Q: The target is the bacterial alkyl hydroperoxide reductase AhpD: MGNSPAALNAYLAMSGALAEGDLKPADREAVYLAVSVGNGCQYCVSAHTVIAKKAGLLEEETLAVRRFESPDAKRAALLEFVRKVIAAKGFVADAEIEAVRTAGYSSGQIAEAVGYIGLATFSNLFNHVNDTELDFPAAKELES

The starting nanobody, numbered sequentially like the target, is: EVQLVESGGGLVQAGGSLRLSCVASGITFLSFLMAWYRQPPGNERDWVATIMGRFTFYADSVKGRFTVSRDNAKNTLYLQMNSLEPEDTATYYCWDHELPIWGQGTLVTVSS

The predicted pose of the binder on its target:
Amino acid sequence: MGNSPAALNAYLAMSGALAEGDLKPADREAVYLAVSVGNGCQYCVSAHTVIAKKAGLLEEETLAVRRFESPDAKRAALLEFVRKVIAAKGFVADAEIEAVRTAGYSSGQIAEAVGYIGLATFSNLFNHVNDTELDFPAAKELES
Amino acid sequence: EVQLVESGGGLVQAGGSLRLSCVASGITFLSFLMAWYRQPPGNERDWVATIMGRFTFYADSVKGRFTVSRDNAKNTLYLQMNSLEPEDTATYYCWDHELPIWGQGTLVTVSS
């Protein structure tokens, strides 16, 4: 069965466009990691924990981000916004948007954060769709 | 340090087969989107195949002859190359889109 090039091209185009944006790499990965936990993609959580550390998050912060928290007050506000967007399916109040702006994120960065919710969800659901036979328990870790 | 290490290249006659491996080390997983590229001598790096989740995509020049697959338990991406032609001669590279990182490459030479 032929695979859809449109699906591949859509992921690549969205990923590439967001990568050129103003949201900093550490914030991008914090959003991605938090969304992946929320969507129950344990494989994605493991992958994005590594990527988040590469983007500058300390191990302790990657654990906090999984709960939509951060020791960085600015990032914590971003993650609270993301949590509310997911929970309300985007139906957030103006005050919630203003809280993120007051924390120091531009309107463009807020739009990009919503974009990263979408990008992460794409990969999370794509993995779920074909993951039933290769799903590994969350407890599997790099221990040797 | 996360690394991608390709292996399985070598000299093979036209019509033959090879299986390339790309092992991810320093991590316990393969990323959502990984790909194989190849660089023929004196040319630019060309896309060969992509695996996104478990869905596979191929360049027209290799469709029907090459198969990309993954074994998450072994942290290994594979490229099965059948019905090889001299035009398939190249250094083959593994690419992880999500990190992003390239492997160092493995040379495939297809003799006529």

A: Every structure and binding effect here is computed, not measured.

Q: True or false: L33I is predicted to favor binding.

A: False; it disfavors binding. Leu33 in the binder's CDR1 rests against the target's Leu8, Tyr11 and Leu12, while the isoleucine mutant has no reliable pose. The side chains are equal in size, so shape probably matters.

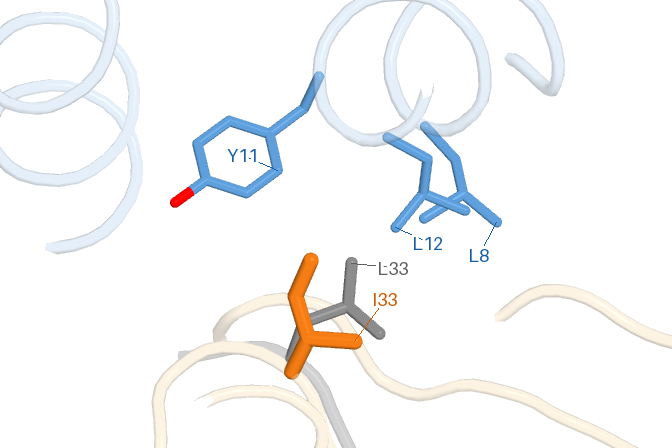
L33I beside target Leu8, Tyr11 and Leu12, with the old side chain gray, the new one orange and target residues blue. Throughout, dashed lines are the polar contacts of just the one model drawn; some don't hold up in repeat predictions, and the text doesn't count them.

Q: How should E98T rank against the working design in predicted binding?

A: Below it. Glu98 in CDR3 lies against the target's Tyr11 and hydrogen-bonds to it. With threonine, perhaps too short to make that bond, the binder cannot be placed with confidence.

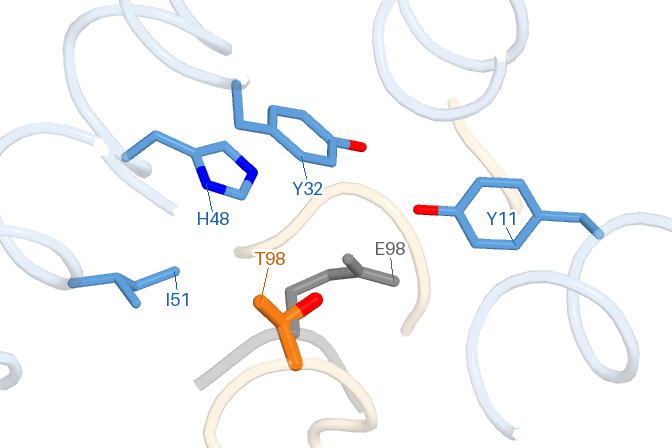
E98T with target Tyr11, Tyr32, His48 and Ile51.

Q: With F29V, would you expect a stronger or weaker binder?

A: Stronger, so this becomes the working design. Phe29 in CDR1 covers the target's helical Tyr43, Ser46, Ala47 and Val50. Valine gives up Val50, but the binder's Asn72 gains a hydrogen bond to target Tyr43. A smaller hydrophobic group may let the binder settle better.

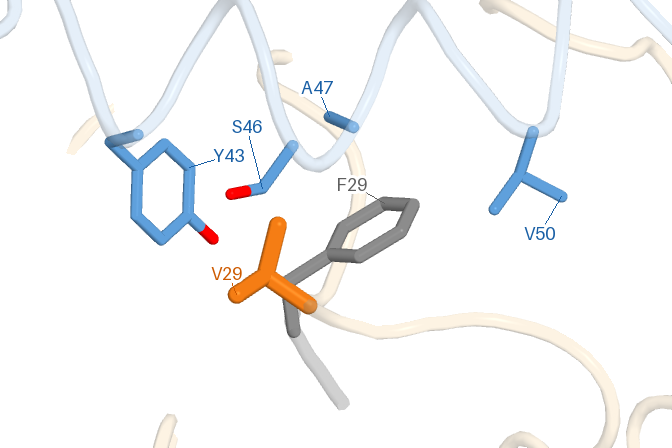
F29V with target Tyr43, Ser46, Ala47 and Val50.

Q: Is the F55N mutant predicted to bind more or less avidly?

A: Far less avidly. Phe55 in CDR2 leans on the target's Phe126 and Asn130, and no dependable pose emerges with asparagine. Losing the aromatic contact probably costs too much in this setting.

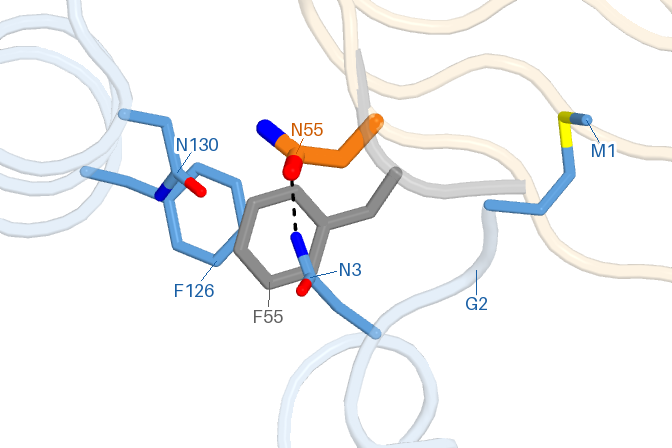
F55N with target Met1, Gly2, Asn3, Phe126 and Asn130.

Q: In the model, does T50Y+F55N tighten or loosen the complex?

A: It tightens it, and both substitutions are kept. In CDR2, Thr50 reaches only the target's Leu8, whereas tyrosine spans Leu8 and Leu12. Asn55 keeps target Phe126 but loses the packing with Asn130. Since F55N alone fares badly, Tyr50 makes the difference, plausibly by covering more hydrophobic surface. Whether Asn55 adds anything is unresolved.

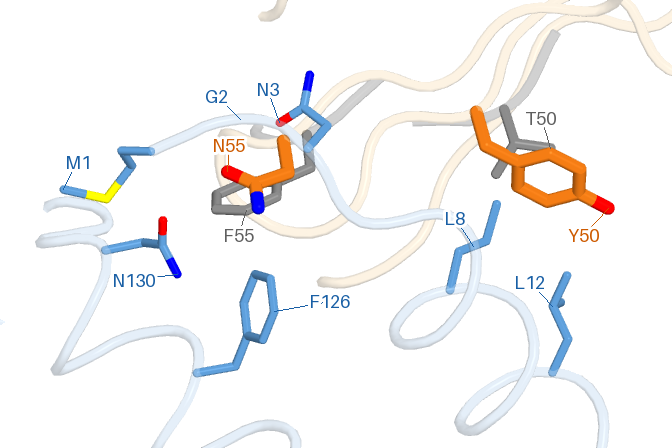
T50Y+F55N with target Asn3, Leu8, Leu12, Phe126 and Asn130.

Q: True or false: L30Q+T56I should favor binding in the model.

A: False; it strongly disfavors binding. The backbones of Leu30 in CDR1 and Thr56 in CDR2 hydrogen-bond to the target's Tyr43 and Asn3, respectively. Gln30 only grazes Tyr43, and Ile56 has no lasting contact. The binder shifts, pulling its Val29 off the target helix. Either substitution could be responsible.

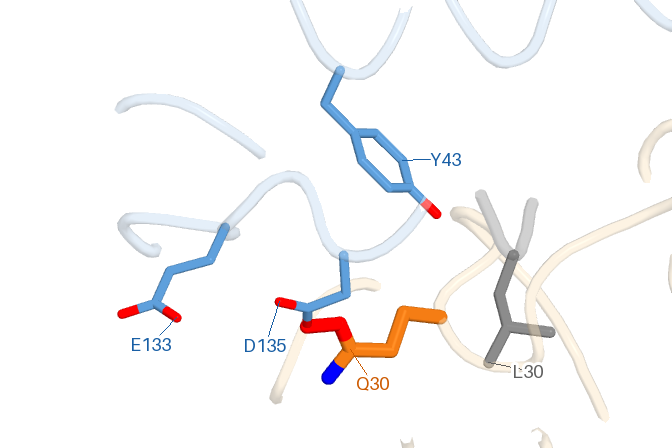
L30Q with target Tyr43, Glu133 and Asp135.

Q: Where does G26S rank in predicted binding?

A: Below the working design. Gly26 in CDR1 just brushes the target's Val50, and serine makes no steady contact. The contacts explain little, though the loop may need glycine's flexibility.

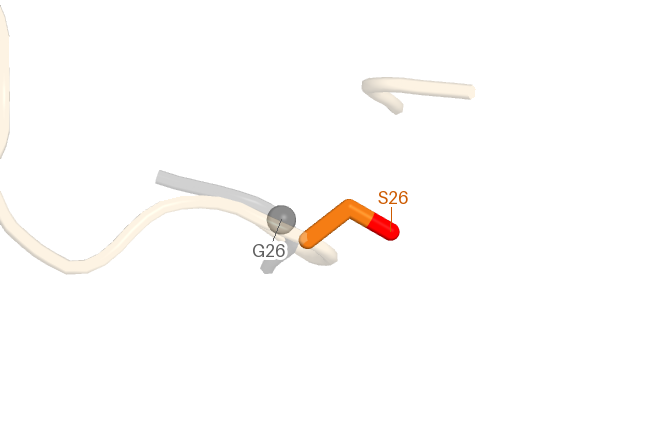
G26S, with no target residue near enough to be drawn.

Q: Would T28A+L99Y give a stronger or weaker predicted binder?

A: Neither; it is comparable, and the working design stays. Thr28 in CDR1 hydrogen-bonds to the backbone of target Ser46, while alanine, lacking a hydroxyl, simply sits against that residue. In CDR3, Tyr99 meets the target's Ile51 and Lys54 as leucine does. Both substitutions may be neutral, or they may cancel.

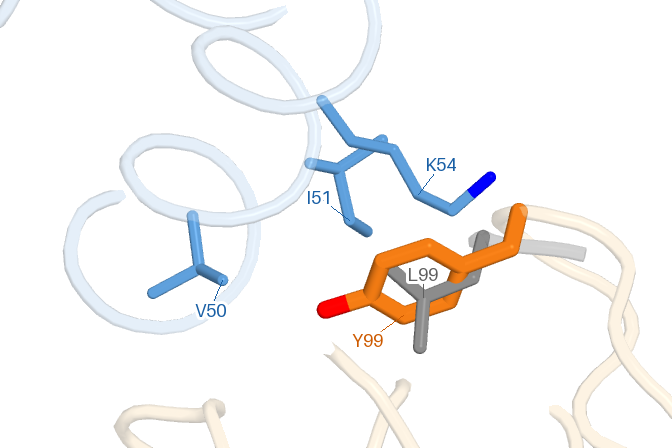
L99Y with target Val50, Ile51 and Lys54.

Q: Is L33V expected to bind more or less avidly?

A: More avidly, and it is carried forward. Valine keeps the target's Tyr11 but releases Leu8 and Leu12. The backbones of binder Ser31 and Phe32 gain hydrogen bonds to target Tyr43, while binder Asn72 loses its hold there. With the bulky Tyr50 now covering those leucines, a smaller residue may let CDR1 seat better.

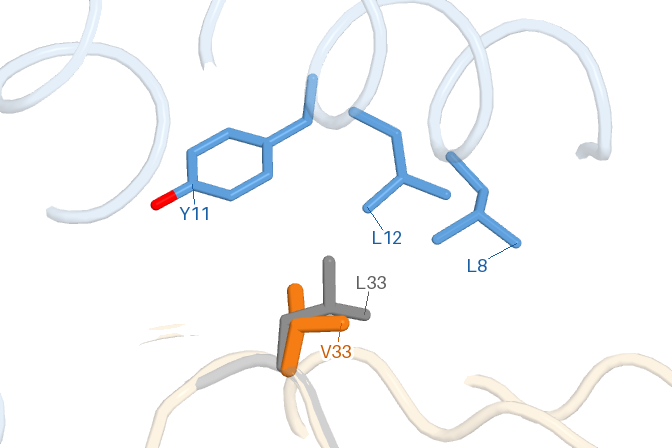
L33V with target Leu8, Tyr11 and Leu12.

Q: Does F32Y+N55Y tighten or loosen the modelled complex?

A: It loosens it greatly, leaving no trustworthy pose. Phe32 in CDR1 nestles among the target's Tyr11, Phe122, Ser123, Phe126 and Asn127. Asn55 in CDR2 now hydrogen-bonds to target Asn3, Asn130 and the Gly2 backbone. An added hydroxyl might crowd the first site, and a ring might disrupt the second, but the effects cannot be separated.

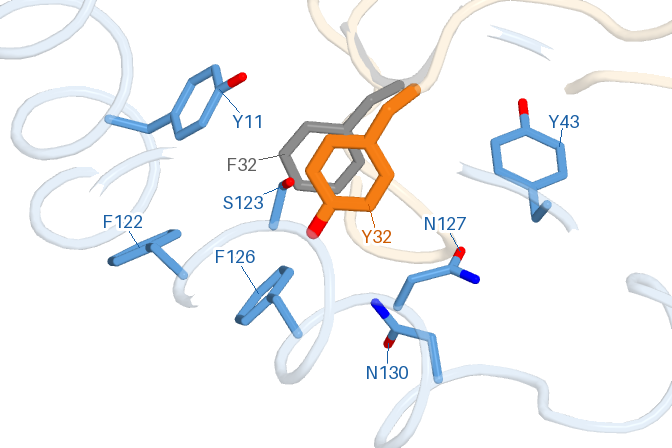
F32Y with target Tyr11, Phe122, Ser123, Phe126 and Asn127.

Q: True or false: the prediction for V29F+R54K is better binding.

A: False; it is much worse. Phe29 regains the target's Val50 but loses Phe136, which valine now touches. Arg54 in CDR2 forms a salt bridge with target Glu133, whereas lysine, despite its matching charge, only rests on Asn130. Hydrogen bonds from binder Thr28, Phe32 and Asn55 also vanish. Bulk at 29 fits the earlier result, but lysine may share the blame.

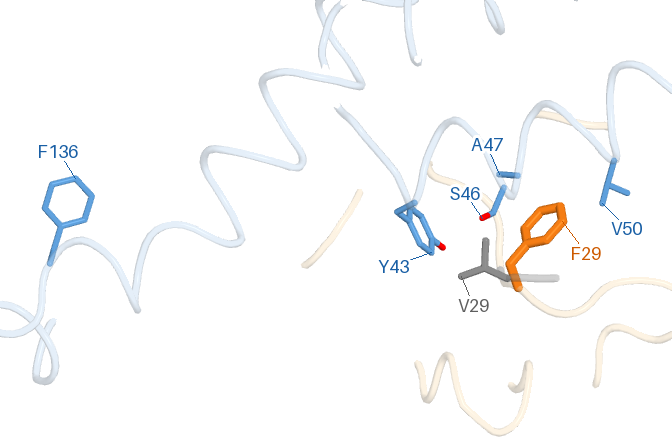
V29F with target Tyr43, Ser46, Ala47, Val50 and Phe136.

Q: How does the model rank L99V against the working design for binding?

A: Far below it. Leu99 in CDR3 makes a hydrophobic contact with the target's Ile51, and the valine mutant has no convincing pose. The shorter side chain probably cannot reach.

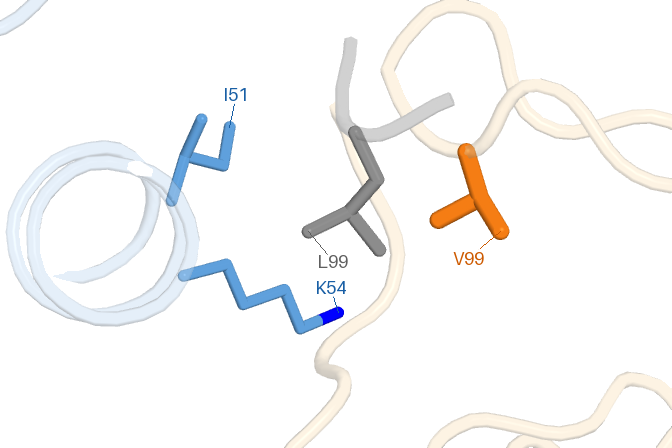
L99V with target Ile51 and Lys54.

Q: Would you predict a stronger or weaker binder from L99H+I101T?

A: Much weaker. His99 only skims the target's Ile51 and Lys54, and Thr101, also in CDR3, loses isoleucine's faint contact with that lysine. Binder Glu98 drops its hydrogen bond to target Tyr11 and lies near target Glu29, a like charge. Binder Thr28 and Asn55 lose hydrogen bonds too. A more polar CDR3 may sit poorly here, though neither substitution is isolated.

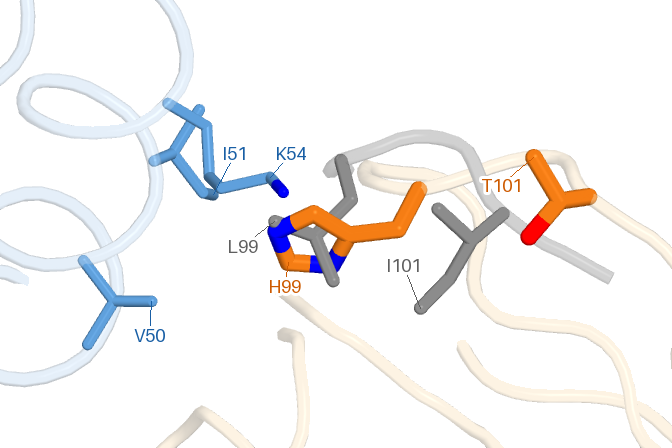
L99H+I101T with target Val50, Ile51 and Lys54.

Q: Does V29S bind more or less avidly in the prediction?

A: Less avidly. Serine in CDR1 retains the target's Tyr43 and Ala47 but loses Ser46 and Phe136. Binder Thr56 gains a hydrogen bond to target Asn3, yet the backbone bonds from binder Ser31 and Phe32 to target Tyr43 disappear. The site seems to prefer a compact side chain that is still hydrophobic.

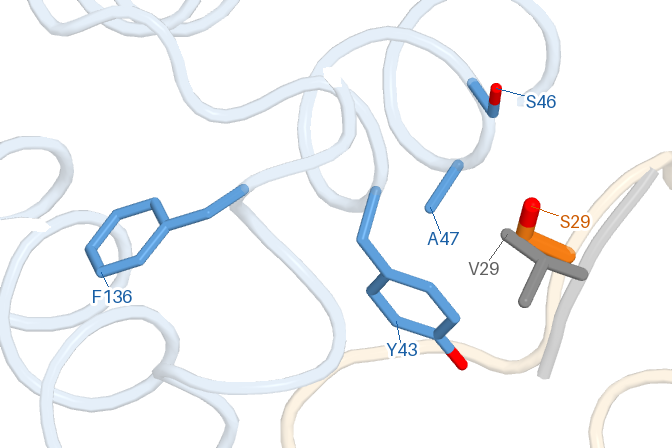
V29S with target Tyr43, Ser46, Ala47 and Phe136.

Q: Is the computed complex tighter or looser with F57G?

A: Much looser. Phe57 in CDR2 lies across the target's Asn3, Ser4, Pro5 and Leu8, and glycine has no side chain to replace it. Binder Asn55 trades the backbone of target Gly2 for that of Ser4, and the same CDR1 backbone bonds are lost. The ring likely anchors the binder at the target's N-terminus.

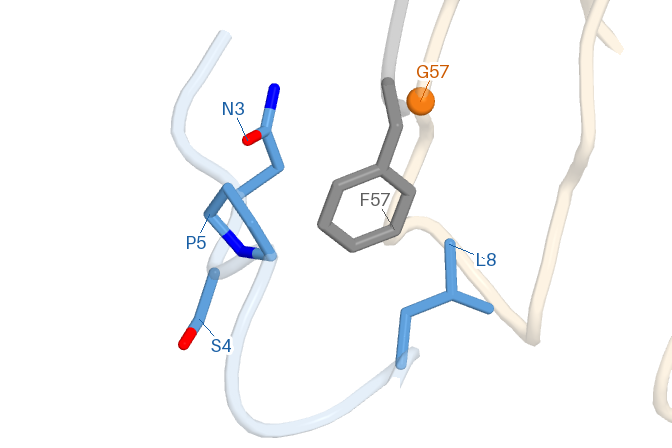
F57G with target Asn3, Ser4, Pro5 and Leu8.

Q: True or false: F32H would favor binding, as modelled.

A: False; it disfavors it heavily. With histidine replacing Phe32 in CDR1, no pose is reliable. The pocket lined by the target's Tyr11, Phe122 and Phe126 probably suits a nonpolar ring better than a smaller, polar one.

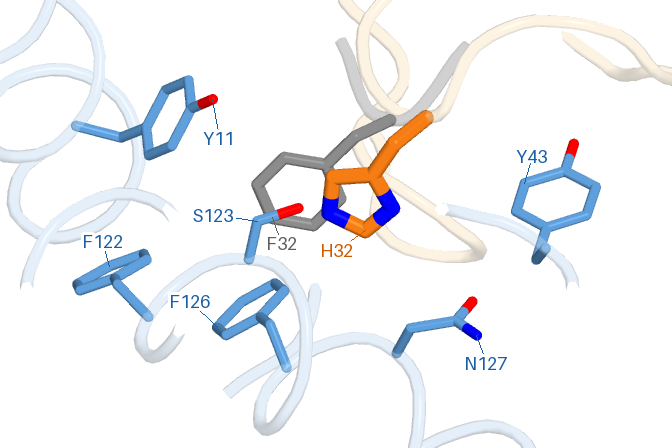
F32H with target Tyr11, Phe122, Ser123, Phe126 and Asn127.

Q: Where should G53S rank for predicted binding?

A: Above the working design, which it replaces. Gly53 in CDR2 hardly reaches the target's Asn127 and Asn130, while serine hydrogen-bonds to both and touches Phe126. A small hydroxyl appears well matched to these amides. Binder Asn55 also gains a bond to the target's Met1 backbone, and binder Asn72 takes over from the Ser31 and Phe32 backbones at target Tyr43.

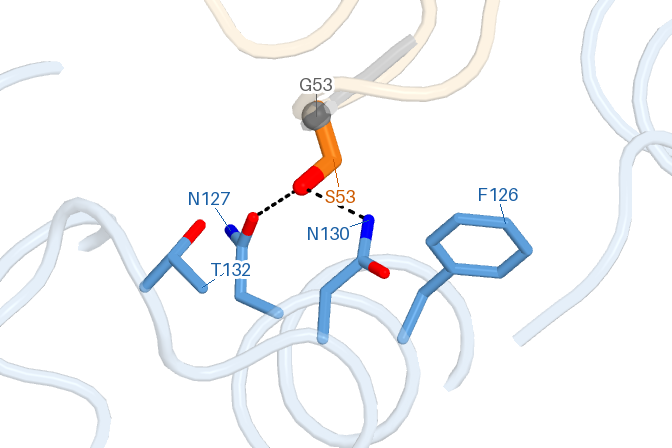
G53S with target Phe126, Asn127, Asn130 and Thr132.

Q: Would S53T+R54M make the predicted binding stronger or weaker?

A: Weaker, so neither is kept. Thr53 in CDR2 still hydrogen-bonds to the target's Asn127 but merely presses against Asn130. Arg54 now bonds to that asparagine's side chain and backbone, whereas methionine makes no stable contact. Losing these polar links is the likely cause, though each substitution's share is unknown.

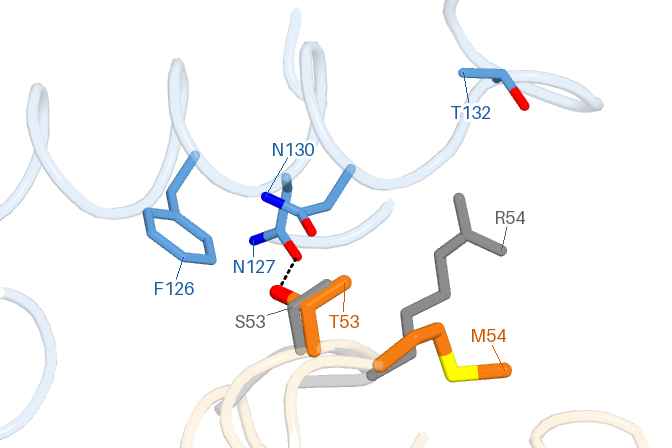
S53T+R54M with target Phe126, Asn127, Asn130 and Thr132.

Q: Which design is best overall?

A: The one carrying F29V+L33V+T50Y+G53S+F55N, which has a confidently modelled interface and is predicted to bind far better than the start.

Its sequence is: EVQLVESGGGLVQAGGSLRLSCVASGITVLSFVMAWYRQPPGNERDWVAYIMSRNTFYADSVKGRFTVSRDNAKNTLYLQMNSLEPEDTATYYCWDHELPIWGQGTLVTVSS

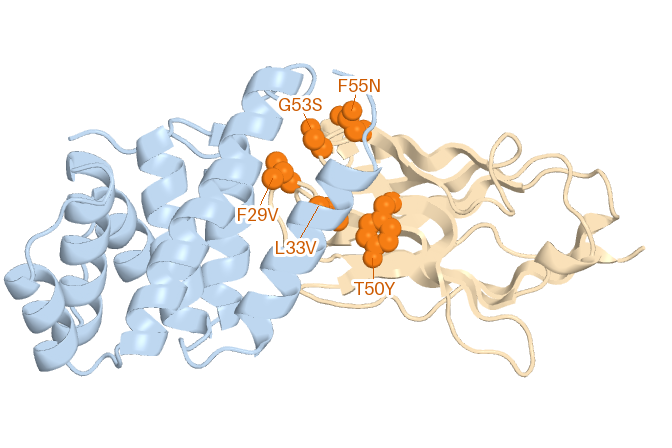
The final complex, with the target pale blue, the binder pale orange and the side chains that differ from the start as orange spheres.

Q: What does this target want from a binder?

A: The predictions favor a hydrophobic core. Binder Phe32 and Met52 meet the target's Tyr11, Phe122 and Phe126, while binder Tyr50 and Phe57 cover the N-terminal helix around target Leu8. Compact valines suit binder positions 29 and 33, and position 99 seems to need leucine's reach toward target Ile51.

Around that core, they favor well-placed hydrogen bonds: binder Ser53, Arg54 and Asn55 to the target's Asn130 region, binder Glu98 to target Tyr11, and the CDR1 backbone to target Tyr43. Asn55 is supported only alongside Tyr50.

In the binder, they argue against a polar ring at 32, phenylalanine or serine at 29, isoleucine at 33, replacing Gly26 with serine, and shortening Phe57, Glu98 or Leu99.